The target is an NADPH-dependent FMN reductase-like domain-containing protein from Bradyrhizobium sp. STM 3809.

Target sequence: MLILTPEYNRSIPGVLKNAIDIASRPYGKSSFLGKPVGLISNSPGPLGGVAAAKHLQNIMPGISGPIMGQPEIYLNGVGDAFDDKGELVKDALKTVLQQYLEAFAAFVAKQNG

Starting minibinder sequence: LFYFEFIFKSDSSDDDDEEKLHKSFLEVLQKVVVKILYRMGQGQGQVLMINIKVRDDDNSIEYKLDILVF

Predicted starting complex, target first:
């Protein structure tokens, strides 16, 4: 399970929390049960939504499989990463994202799906 | 609220075919994530959840993406 979220008020969006609450019910029958978790946060500021990501790291272990601990990814300045045509032009972002997604796919495969 | 599903299969255990399939899977995964990041950068209040399944049998490999955007 890969979650990509903005950070609102040093936390995850209310809609994401509600979706997690619904999908984790009933107790012991979570839709996340046994699933490896990857987290991508973003914010305009230099901290890249790290507070939201840490909130998910508090939430998810109680209802899911393992969270991928390394690499980590916290994205800032996403609004500046695209040209007028909507193409991703920030090479540093492209590289970090590619590395994270490759690592997460391997992490899922290692957990046998 | 949007939901998408992608399935990537190979009927061959040839290492070259499996490598091409893996690369195609990662390219689609990255394109989806980049698309949502673009929308977020435009001020769209969106969240992406992707369920990734990998099935690796001796004779075949399969990747499945279930994508939820809200």
């Amino acid at each position: 399970m890969l979650i990509l979220t903005p950070e609102y008020n040093r936390s995850i969006p209310g809609v994401l929390k509600n979706a997690i609450d619904i999908a984790s019910r009933p107790y012991g029958k979570s839709s996340f049960l046994g699933k490896p978790v990857g987290l991508i946060s973003n914010s305009p500021g230099p901290l890249g939504g790290v507070a939201a990501a840490k909130h998910l790291q508090n939430i998810m272990p109680g209802i899911s499989g393992p969270i991928m601990g390394q690499p980590e990814i916290y994205l800032n300045g996403v609004g500046d990463a695209f040209d007028d045509k909507g193409e991703l032009v920030k090479d540093a972002l492209k590289t970090v994202l590619q590395q994270y997604l490759e690592a997460f796919a391997a992490f899922v495969a290692k957990q046998n799906g | 609220l949007f939901y998408f599903e992608f399935i990537f299969k190979s009927d061959s255990s040839d290492d070259d075919d499996e490598e091409k399939l893996h690369k195609s899977f990662l390219e689609v995964l990255q394109k989806v994530v980049v698309k949502i990041l673009y929308r977020m950068g435009q001020g769209q209040g969106q969240v992406l959840m992707i369920n990734i399944k990998v099935r690796d049998d001796d004779n075949s490999i399969e990747y499945k993406l279930d994508i939820l955007v809200f």

All structures and effects on binding described here were computed, not measured.

## Mutant 1: the binder's helix

Changing leucine 26 to methionine, leucine 29 to proline and valine 34 to phenylalanine was predicted to be harmless, but brought no gain. Met26 reached beyond the target's Glu102 to Leu101 and Ala105, while Pro29 nearly lost hold of Leu101. Phe34 kept target Leu88 and traded Phe82 for Lys94 and Leu97. Proline usually strains a helix, so gains and losses may have cancelled.

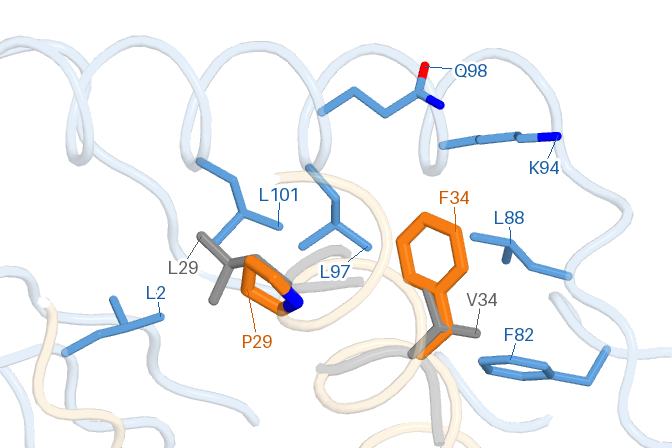
Valine 34 to phenylalanine and leucine 29 to proline near target Phe82, Leu88, Leu97 and Leu101, with old side chains gray, new ones orange and target residues blue. In every panel, a dashed line is a polar contact in that particular model; the text counts only contacts that most of the models share.

## Mutant 2: positions 36 and 38

Isoleucine 36 to alanine with tyrosine 38 to phenylalanine left the ranking essentially unchanged. The short Ala36 only grazed the target's Leu4, while Phe38 lay against target Phe82 and Gly86 as the tyrosine had. Neither the bulk at 36 nor the hydroxyl at 38 appeared essential.

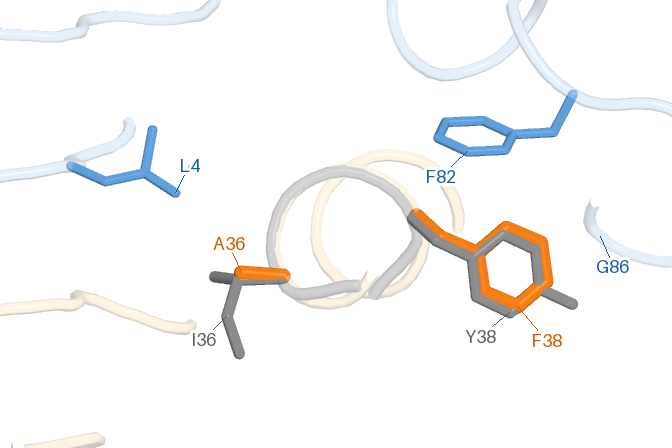
Tyrosine 38 to phenylalanine and isoleucine 36 to alanine, with target Leu4, Phe82 and Gly86.

## Mutant 3: helix and last strand

A mutant combining leucine 26 to serine, leucine 37 to asparagine and phenylalanine 70 to leucine ranked lower than the parent sequence. Leu37 had sat among the target's Leu4, Leu75 and Val78, a greasy patch where polar Asn37 found no lasting contact. Leu70, on the binder's last strand, kept target Val15 and Leu16 but lost Ala19. These losses probably outweighed a new hydrogen bond from Ser26 to target Gln98.

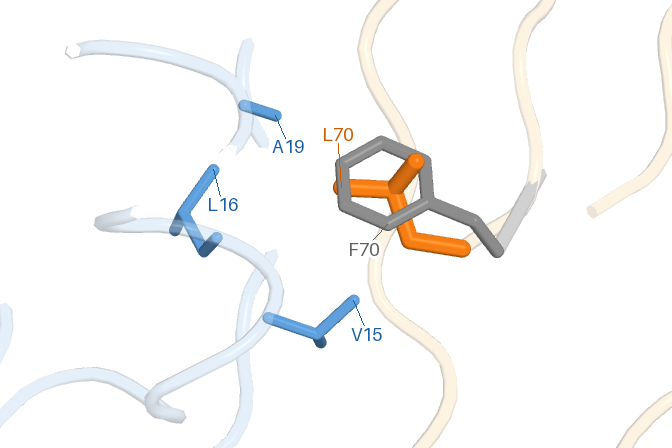
Phenylalanine 70 to leucine beside target Val15, Leu16 and Ala19.

## Mutant 4: positions 38 and 47

Tyrosine 38 to tryptophan and valine 47 to isoleucine together performed on a par with the parent sequence in silico. Trp38 still rested on the target's Phe82 and Gly86, and Ile47, in the binder's second strand, on Pro13 and Leu16. Both sites accepted a larger side chain of the same character without finding new partners.

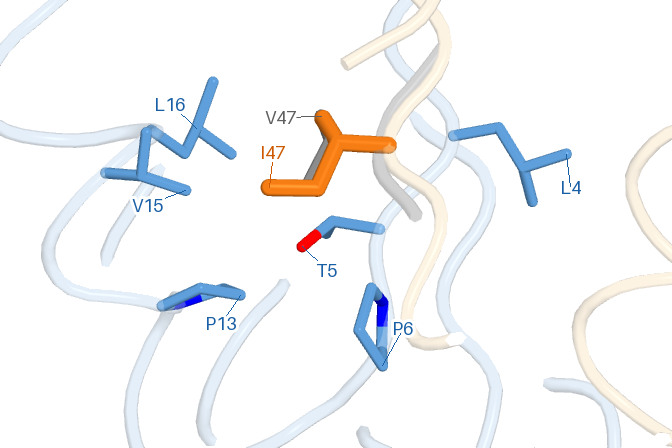
Valine 47 to isoleucine near target Pro13 and Leu16.

## Mutant 5: positions 40, 50 and 70

Methionine 40 to valine, isoleucine 50 to leucine and phenylalanine 70 to isoleucine were jointly expected to reduce affinity. At the end of the helix, Val40 lost methionine's packing on the target's Leu4 and Thr5, and Ile70 held only target Val15. Leu50 preserved both the packing and the backbone hydrogen bond with target Leu2, making the shortened side chains at 40 and 70 the likelier causes.

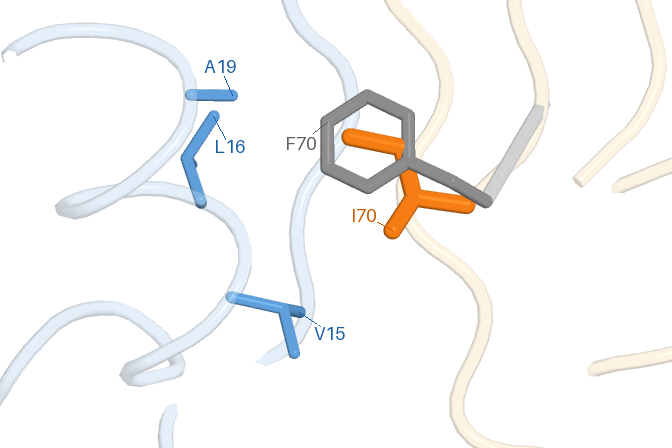
Phenylalanine 70 to isoleucine, with target Val15, Leu16 and Ala19.

## Mutant 6: positions 26, 47 and 70

With leucine 26 to lysine, valine 47 to leucine and phenylalanine 70 to tryptophan, the binder underperformed in silico. Lys26 left the target's Glu102 for Ala105 instead of forming a salt bridge. Leu47 added target Thr5 and Pro6, but Trp70 touched only Ala19, giving up Val15 and Leu16. A larger ring evidently did not cover this patch better.

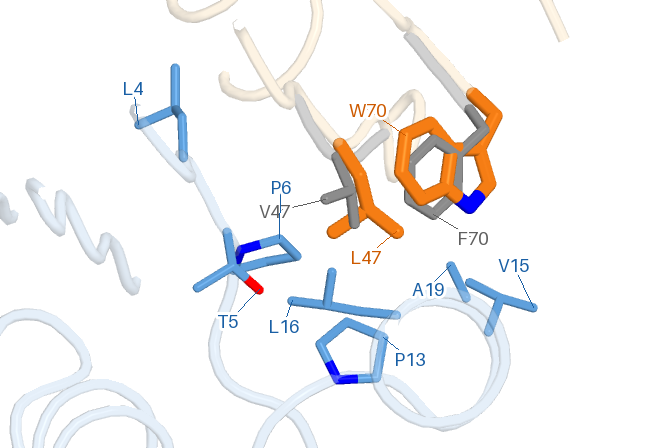
Valine 47 to leucine and phenylalanine 70 to tryptophan near target Pro6, Pro13, Leu16 and Ala19.

## Mutant 7: positions 35, 54 and 70

The combination of lysine 35 to arginine, valine 54 to tyrosine and phenylalanine 70 to glutamine was predicted to be harmful. Neither side chain at helix position 35 engaged the target. Tyr54, in the second strand, stayed on target Ala109 and made a backbone hydrogen bond to Asn112. The clearest loss came at Gln70, whose polar amide barely reached target Val15 on the hydrophobic surface phenylalanine had covered.

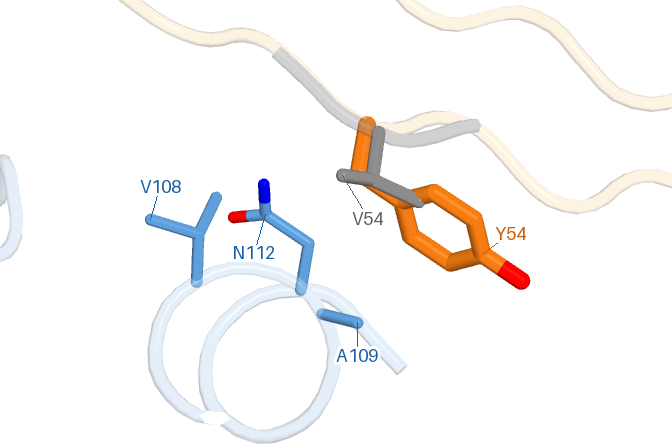
Valine 54 to tyrosine beside target Val108, Ala109 and Asn112.

## Mutant 8: positions 30 and 49

Glutamine 30 to asparagine with methionine 49 to phenylalanine ranked lower. In the helix, the shorter Asn30 kept the target's Leu101 but lost Gln98. In the second strand, Phe49 kept target Met1, Ile3 and Leu16 but lost Phe32, and the binder's nearby Asn51 stopped packing against target Met1 and Lys35. A rigid ring may fit here less well than flexible methionine.

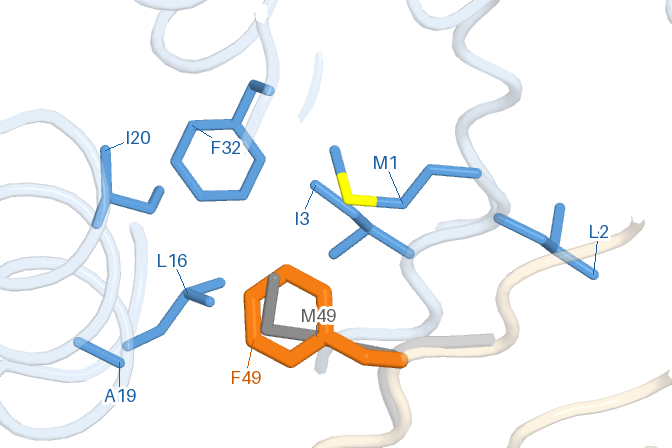
Methionine 49 to phenylalanine among target Met1, Ile3, Leu16 and Phe32.

## Mutant 9: positions 26, 54 and 70

Introducing leucine 26 to tyrosine, valine 54 to phenylalanine and phenylalanine 70 to tyrosine was expected to reduce affinity sharply. Tyr26 and Phe54 merely kept the existing contacts with the target's Glu102 and Ala109. Tyr70 lost target Leu16, and the binder's Gln30 lost target Gln98. These modest changes do not explain so large a drop.

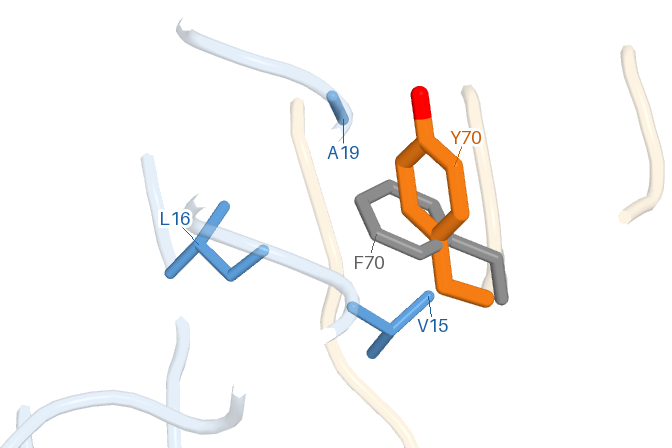
Phenylalanine 70 to tyrosine, with target Val15, Leu16 and Ala19.

## Mutant 10: the end of the helix

Tyrosine 38 to phenylalanine, this time with methionine 40 to glutamine, was predicted to be harmless. Phe38 again kept the target's Phe82 and Gly86. Gln40 lay against target Thr5 and Pro6 and hydrogen-bonded to Asn42 and the backbone of Leu4. Similar in length to methionine, glutamine seemed to repay lost hydrophobic packing with polar bonds, though without a net gain.

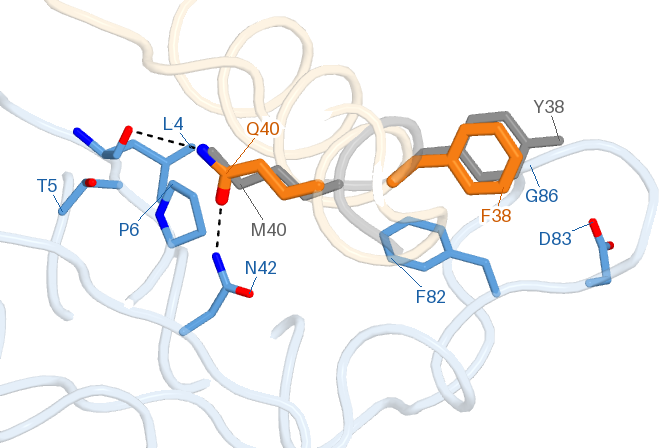
Methionine 40 to glutamine and tyrosine 38 to phenylalanine near target Leu4, Asn42 and Phe82.

## Mutant 11: positions 29, 37 and 41

The binder ranked far lower with leucine 29 to alanine, leucine 37 to tyrosine and glycine 41 to alanine. Ala29 scarcely touched the target's Leu101. Tyr37 kept target Leu75 and Val78 and gained Asn42 and Phe82, but lost Leu4. Ala41 also pressed on Val78 and Phe82, while the binder's Val34 lost Phe82. Crowding around that ring is a plausible cause, although no mutation was tested alone.

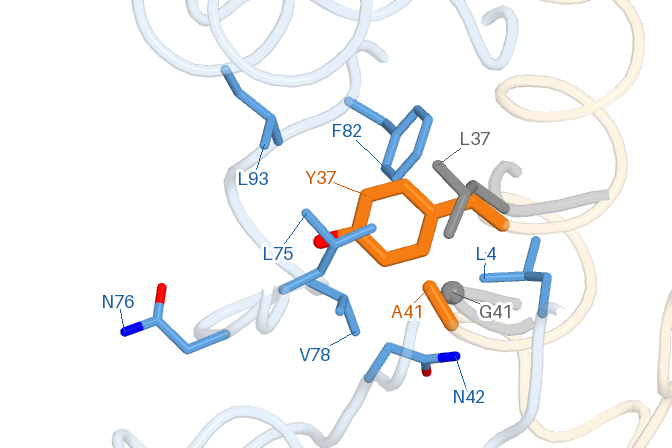
Leucine 37 to tyrosine and glycine 41 to alanine near target Leu4, Leu75, Val78 and Phe82.

## Mutant 12: positions 26 and 36

Leucine 26 to phenylalanine plus isoleucine 36 to leucine underperformed the parent sequence in silico. Phe26 spread from the target's Glu102 onto Gln98 and Leu101, while the binder's Gln30 lost Gln98, as though displaced by the ring. Leu36 stayed on target Leu4. The contacts offer no clear reason for the decline.

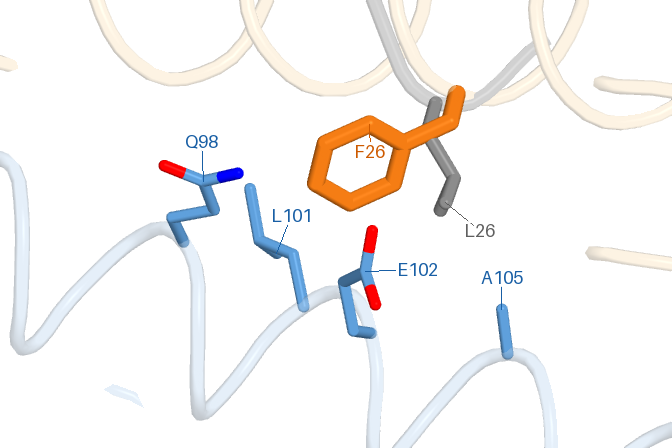
Leucine 26 to phenylalanine against target Gln98, Leu101 and Glu102.

## Mutant 13: helix and second strand

Leucine 29 to tyrosine, leucine 48 to methionine and isoleucine 50 to arginine were predicted to be very harmful together. The binder could no longer be placed reliably on the target, so its new contacts are unknown. In the parent sequence, Leu29 lay on target Leu101, while Leu48 and Ile50 paired through their backbones with the target's first strand at Leu4 and Leu2. A charged arginine would be hard to bury there, but any of these mutations could have contributed.

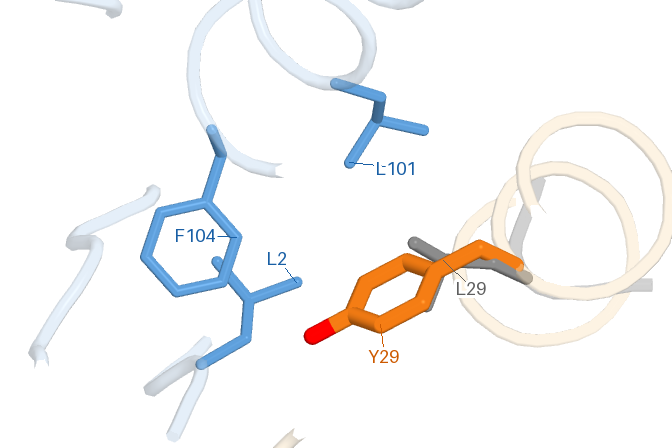
Leucine 29 to tyrosine, with target Leu2, Leu101 and Phe104.

## Mutant 14: positions 1, 22 and 36

The mutant carrying leucine 1 to glutamine, histidine 22 to tyrosine and isoleucine 36 to valine ranked higher and became the parent sequence. Position 1, at the binder's terminus, stayed off the target. Tyr22 brushed target Glu102 and Ala105, where histidine had made no stable contact, and the binder's Phe25 settled onto Ala105. Val36 retained target Leu4. Better seating of the early part of the helix may explain the gain, but no single mutation can be credited.

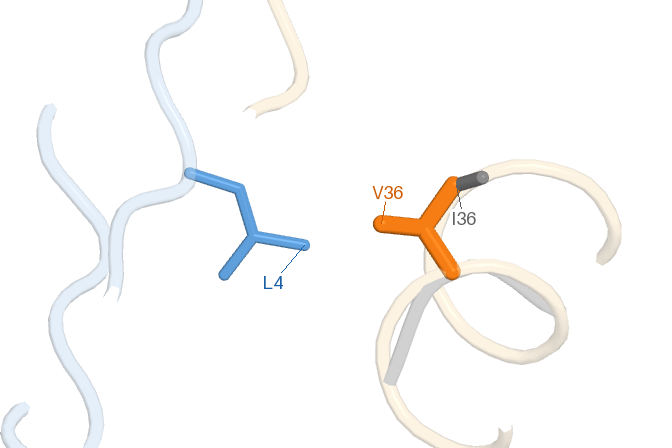
Isoleucine 36 to valine beside target Leu4.

## Mutant 15: positions 25, 26 and 52

On this new background, phenylalanine 25 to proline, leucine 26 to valine and isoleucine 52 to leucine were expected to reduce affinity. Pro25 gave up the recently acquired contact with the target's Ala105 and may also have disturbed the helix. Val26 added target Leu101, and Leu52, in the second strand, added Ala105 to Phe104 and Val108, apparently without compensating.

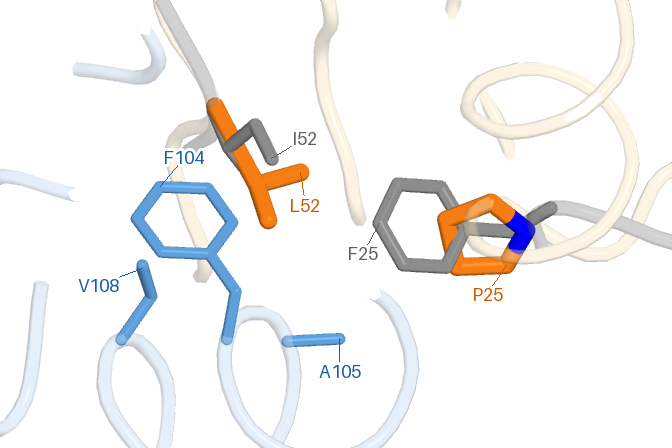
Isoleucine 52 to leucine and phenylalanine 25 to proline near target Phe104, Ala105 and Val108.

## Mutant 16: the second strand

Valine 47 to arginine, leucine 48 to methionine and isoleucine 50 to phenylalanine gave a mutant that ranked lower. The binder shifted on the target, and Arg47 lay against target Val15 instead of Pro13 and Leu16. Met48 and Phe50 lost both their packing and their backbone hydrogen bonds with target Leu4 and Leu2. This suggested that the strand pairing depends on side chains that fit alongside it.

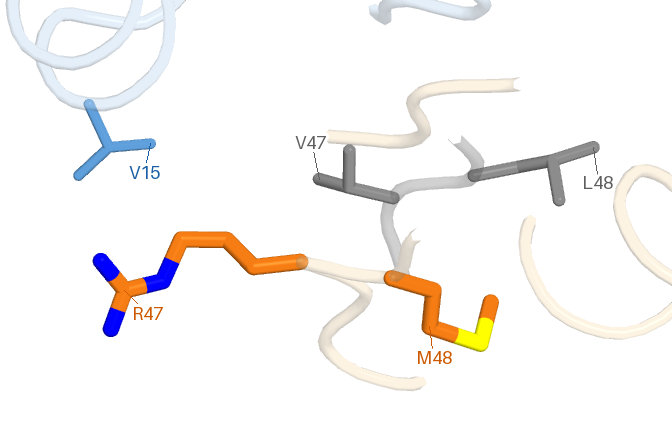
Valine 47 to arginine and leucine 48 to methionine with target Val15, the old binder overlaid on the new pose.

## Mutant 17: positions 33, 34 and 54

Together, valine 33 to phenylalanine, valine 34 to isoleucine and valine 54 to threonine underperformed in silico. Phe33 kept the target's Leu97 and Leu101 and reached on to Leu2, Leu4 and Ile40, but the binder's Ile50 lost its packing on Leu2. Ile34 kept target Phe82 and Leu88, and Thr54, like the valine before it, hydrogen-bonded to target Asn112. The new ring may have crowded the paired strands.

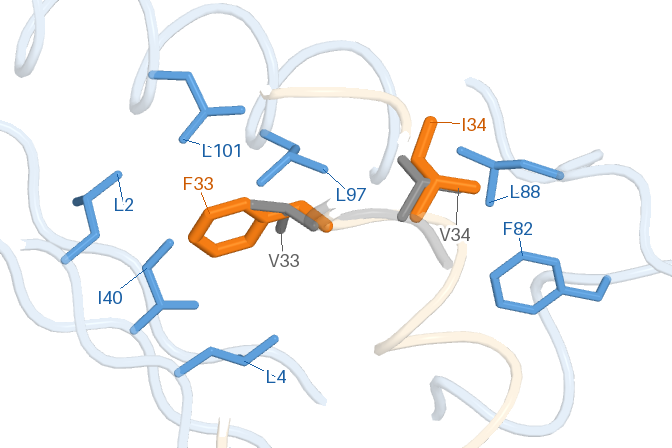
Valine 33 to phenylalanine and valine 34 to isoleucine among target Leu2, Leu4, Phe82, Leu88 and Leu101.

## Mutant 18: positions 30 and 49

Pairing glutamine 30 to asparagine with methionine 49 to leucine made no appreciable difference to the ranking. Asn30 touched the target's Leu101, as Gln30 did in this parent sequence. Leu49 kept only target Ile3, losing Met1, Leu16 and Phe32 at surprisingly little cost. This pointed to Phe49 as the problem in mutant 8, perhaps through its bulk, although the backgrounds differed.

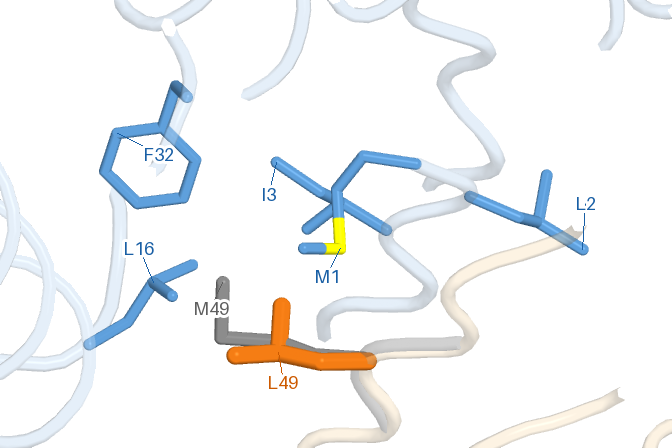
Methionine 49 to leucine, with target Met1, Ile3, Leu16 and Phe32.

## Mutant 19: positions 30 and 46

Glutamine 30 to leucine with glutamine 46 to leucine was expected to enhance affinity, and both mutations were kept. Leu30 packed against the target's Gln98 as well as Leu101, and target Leu97 passed from the binder's Val33 to its Leu37. Leu46, in a loop, only skimmed target Pro6, as glutamine had. A hydrophobic, helix-favoring residue at 30 is the more plausible source of the gain, though it was not tested alone.

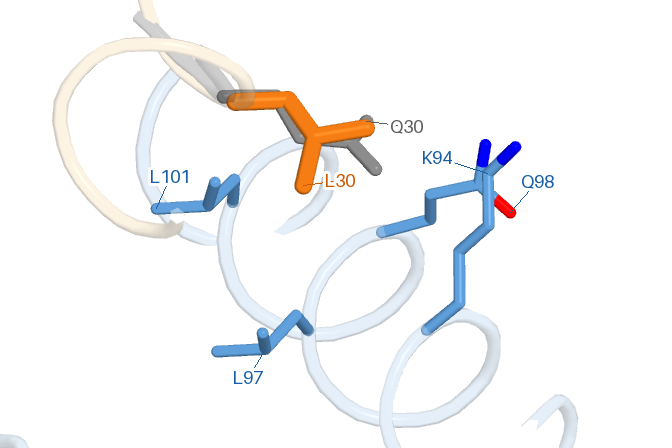
Glutamine 30 to leucine near target Leu97, Gln98 and Leu101.

## The resulting design

Mutant 19 was the best design overall, ranking above the start with a confidently predicted interface. It carried Gln1, Tyr22 and Val36 from mutant 14, together with Leu30 and Leu46.

Final sequence: QFYFEFIFKSDSSDDDDEEKLYKSFLEVLLKVVVKVLYRMGQGQGLVLMINIKVRDDDNSIEYKLDILVF

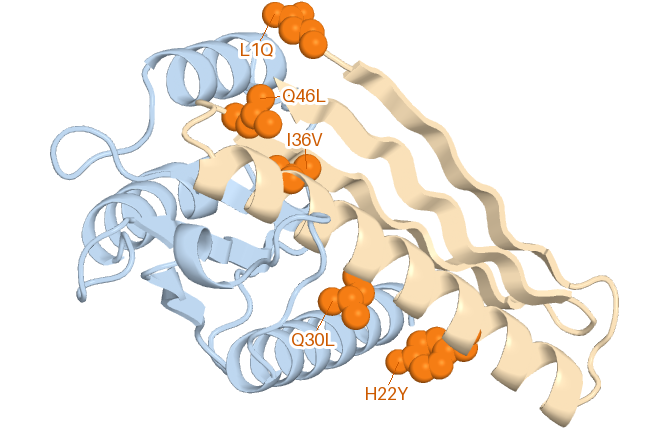
The final complex, with the target pale blue, the binder pale orange and side chains that differ from the start as orange spheres.

The predictions favor a binder that pairs a strand with the target's first strand and lays a hydrophobic helix beside it. Binder Leu48 and Ile50 supply the backbone hydrogen bonds to target Leu4 and Leu2, flanked by aliphatic residues at 47 and 52 and methionine or leucine at 49. On the helix, the favored pattern is Phe25 on target Ala105, Leu26 on Glu102, Leu29, Leu30 and Val33 around Leu101, and Leu37 among Leu4, Leu75 and Val78, with Tyr22 at the edge. Phe70 covers target Val15, Leu16 and Ala19; every mutant that replaced it ranked lower, though always with other mutations present.

There appears to be latitude for a small hydrophobic residue at binder position 36, different aromatic rings at 38, and methionine or glutamine at 40. The predictions argue against arginine along the paired strand, a polar residue at 37, proline at 25, and rings at 33, 37, 49 or 50, with the caution that these too were only tested in combination. Extra bulk often added contacts while the ranking fell, so the modelled preference is for side chains that fit without displacing their neighbors.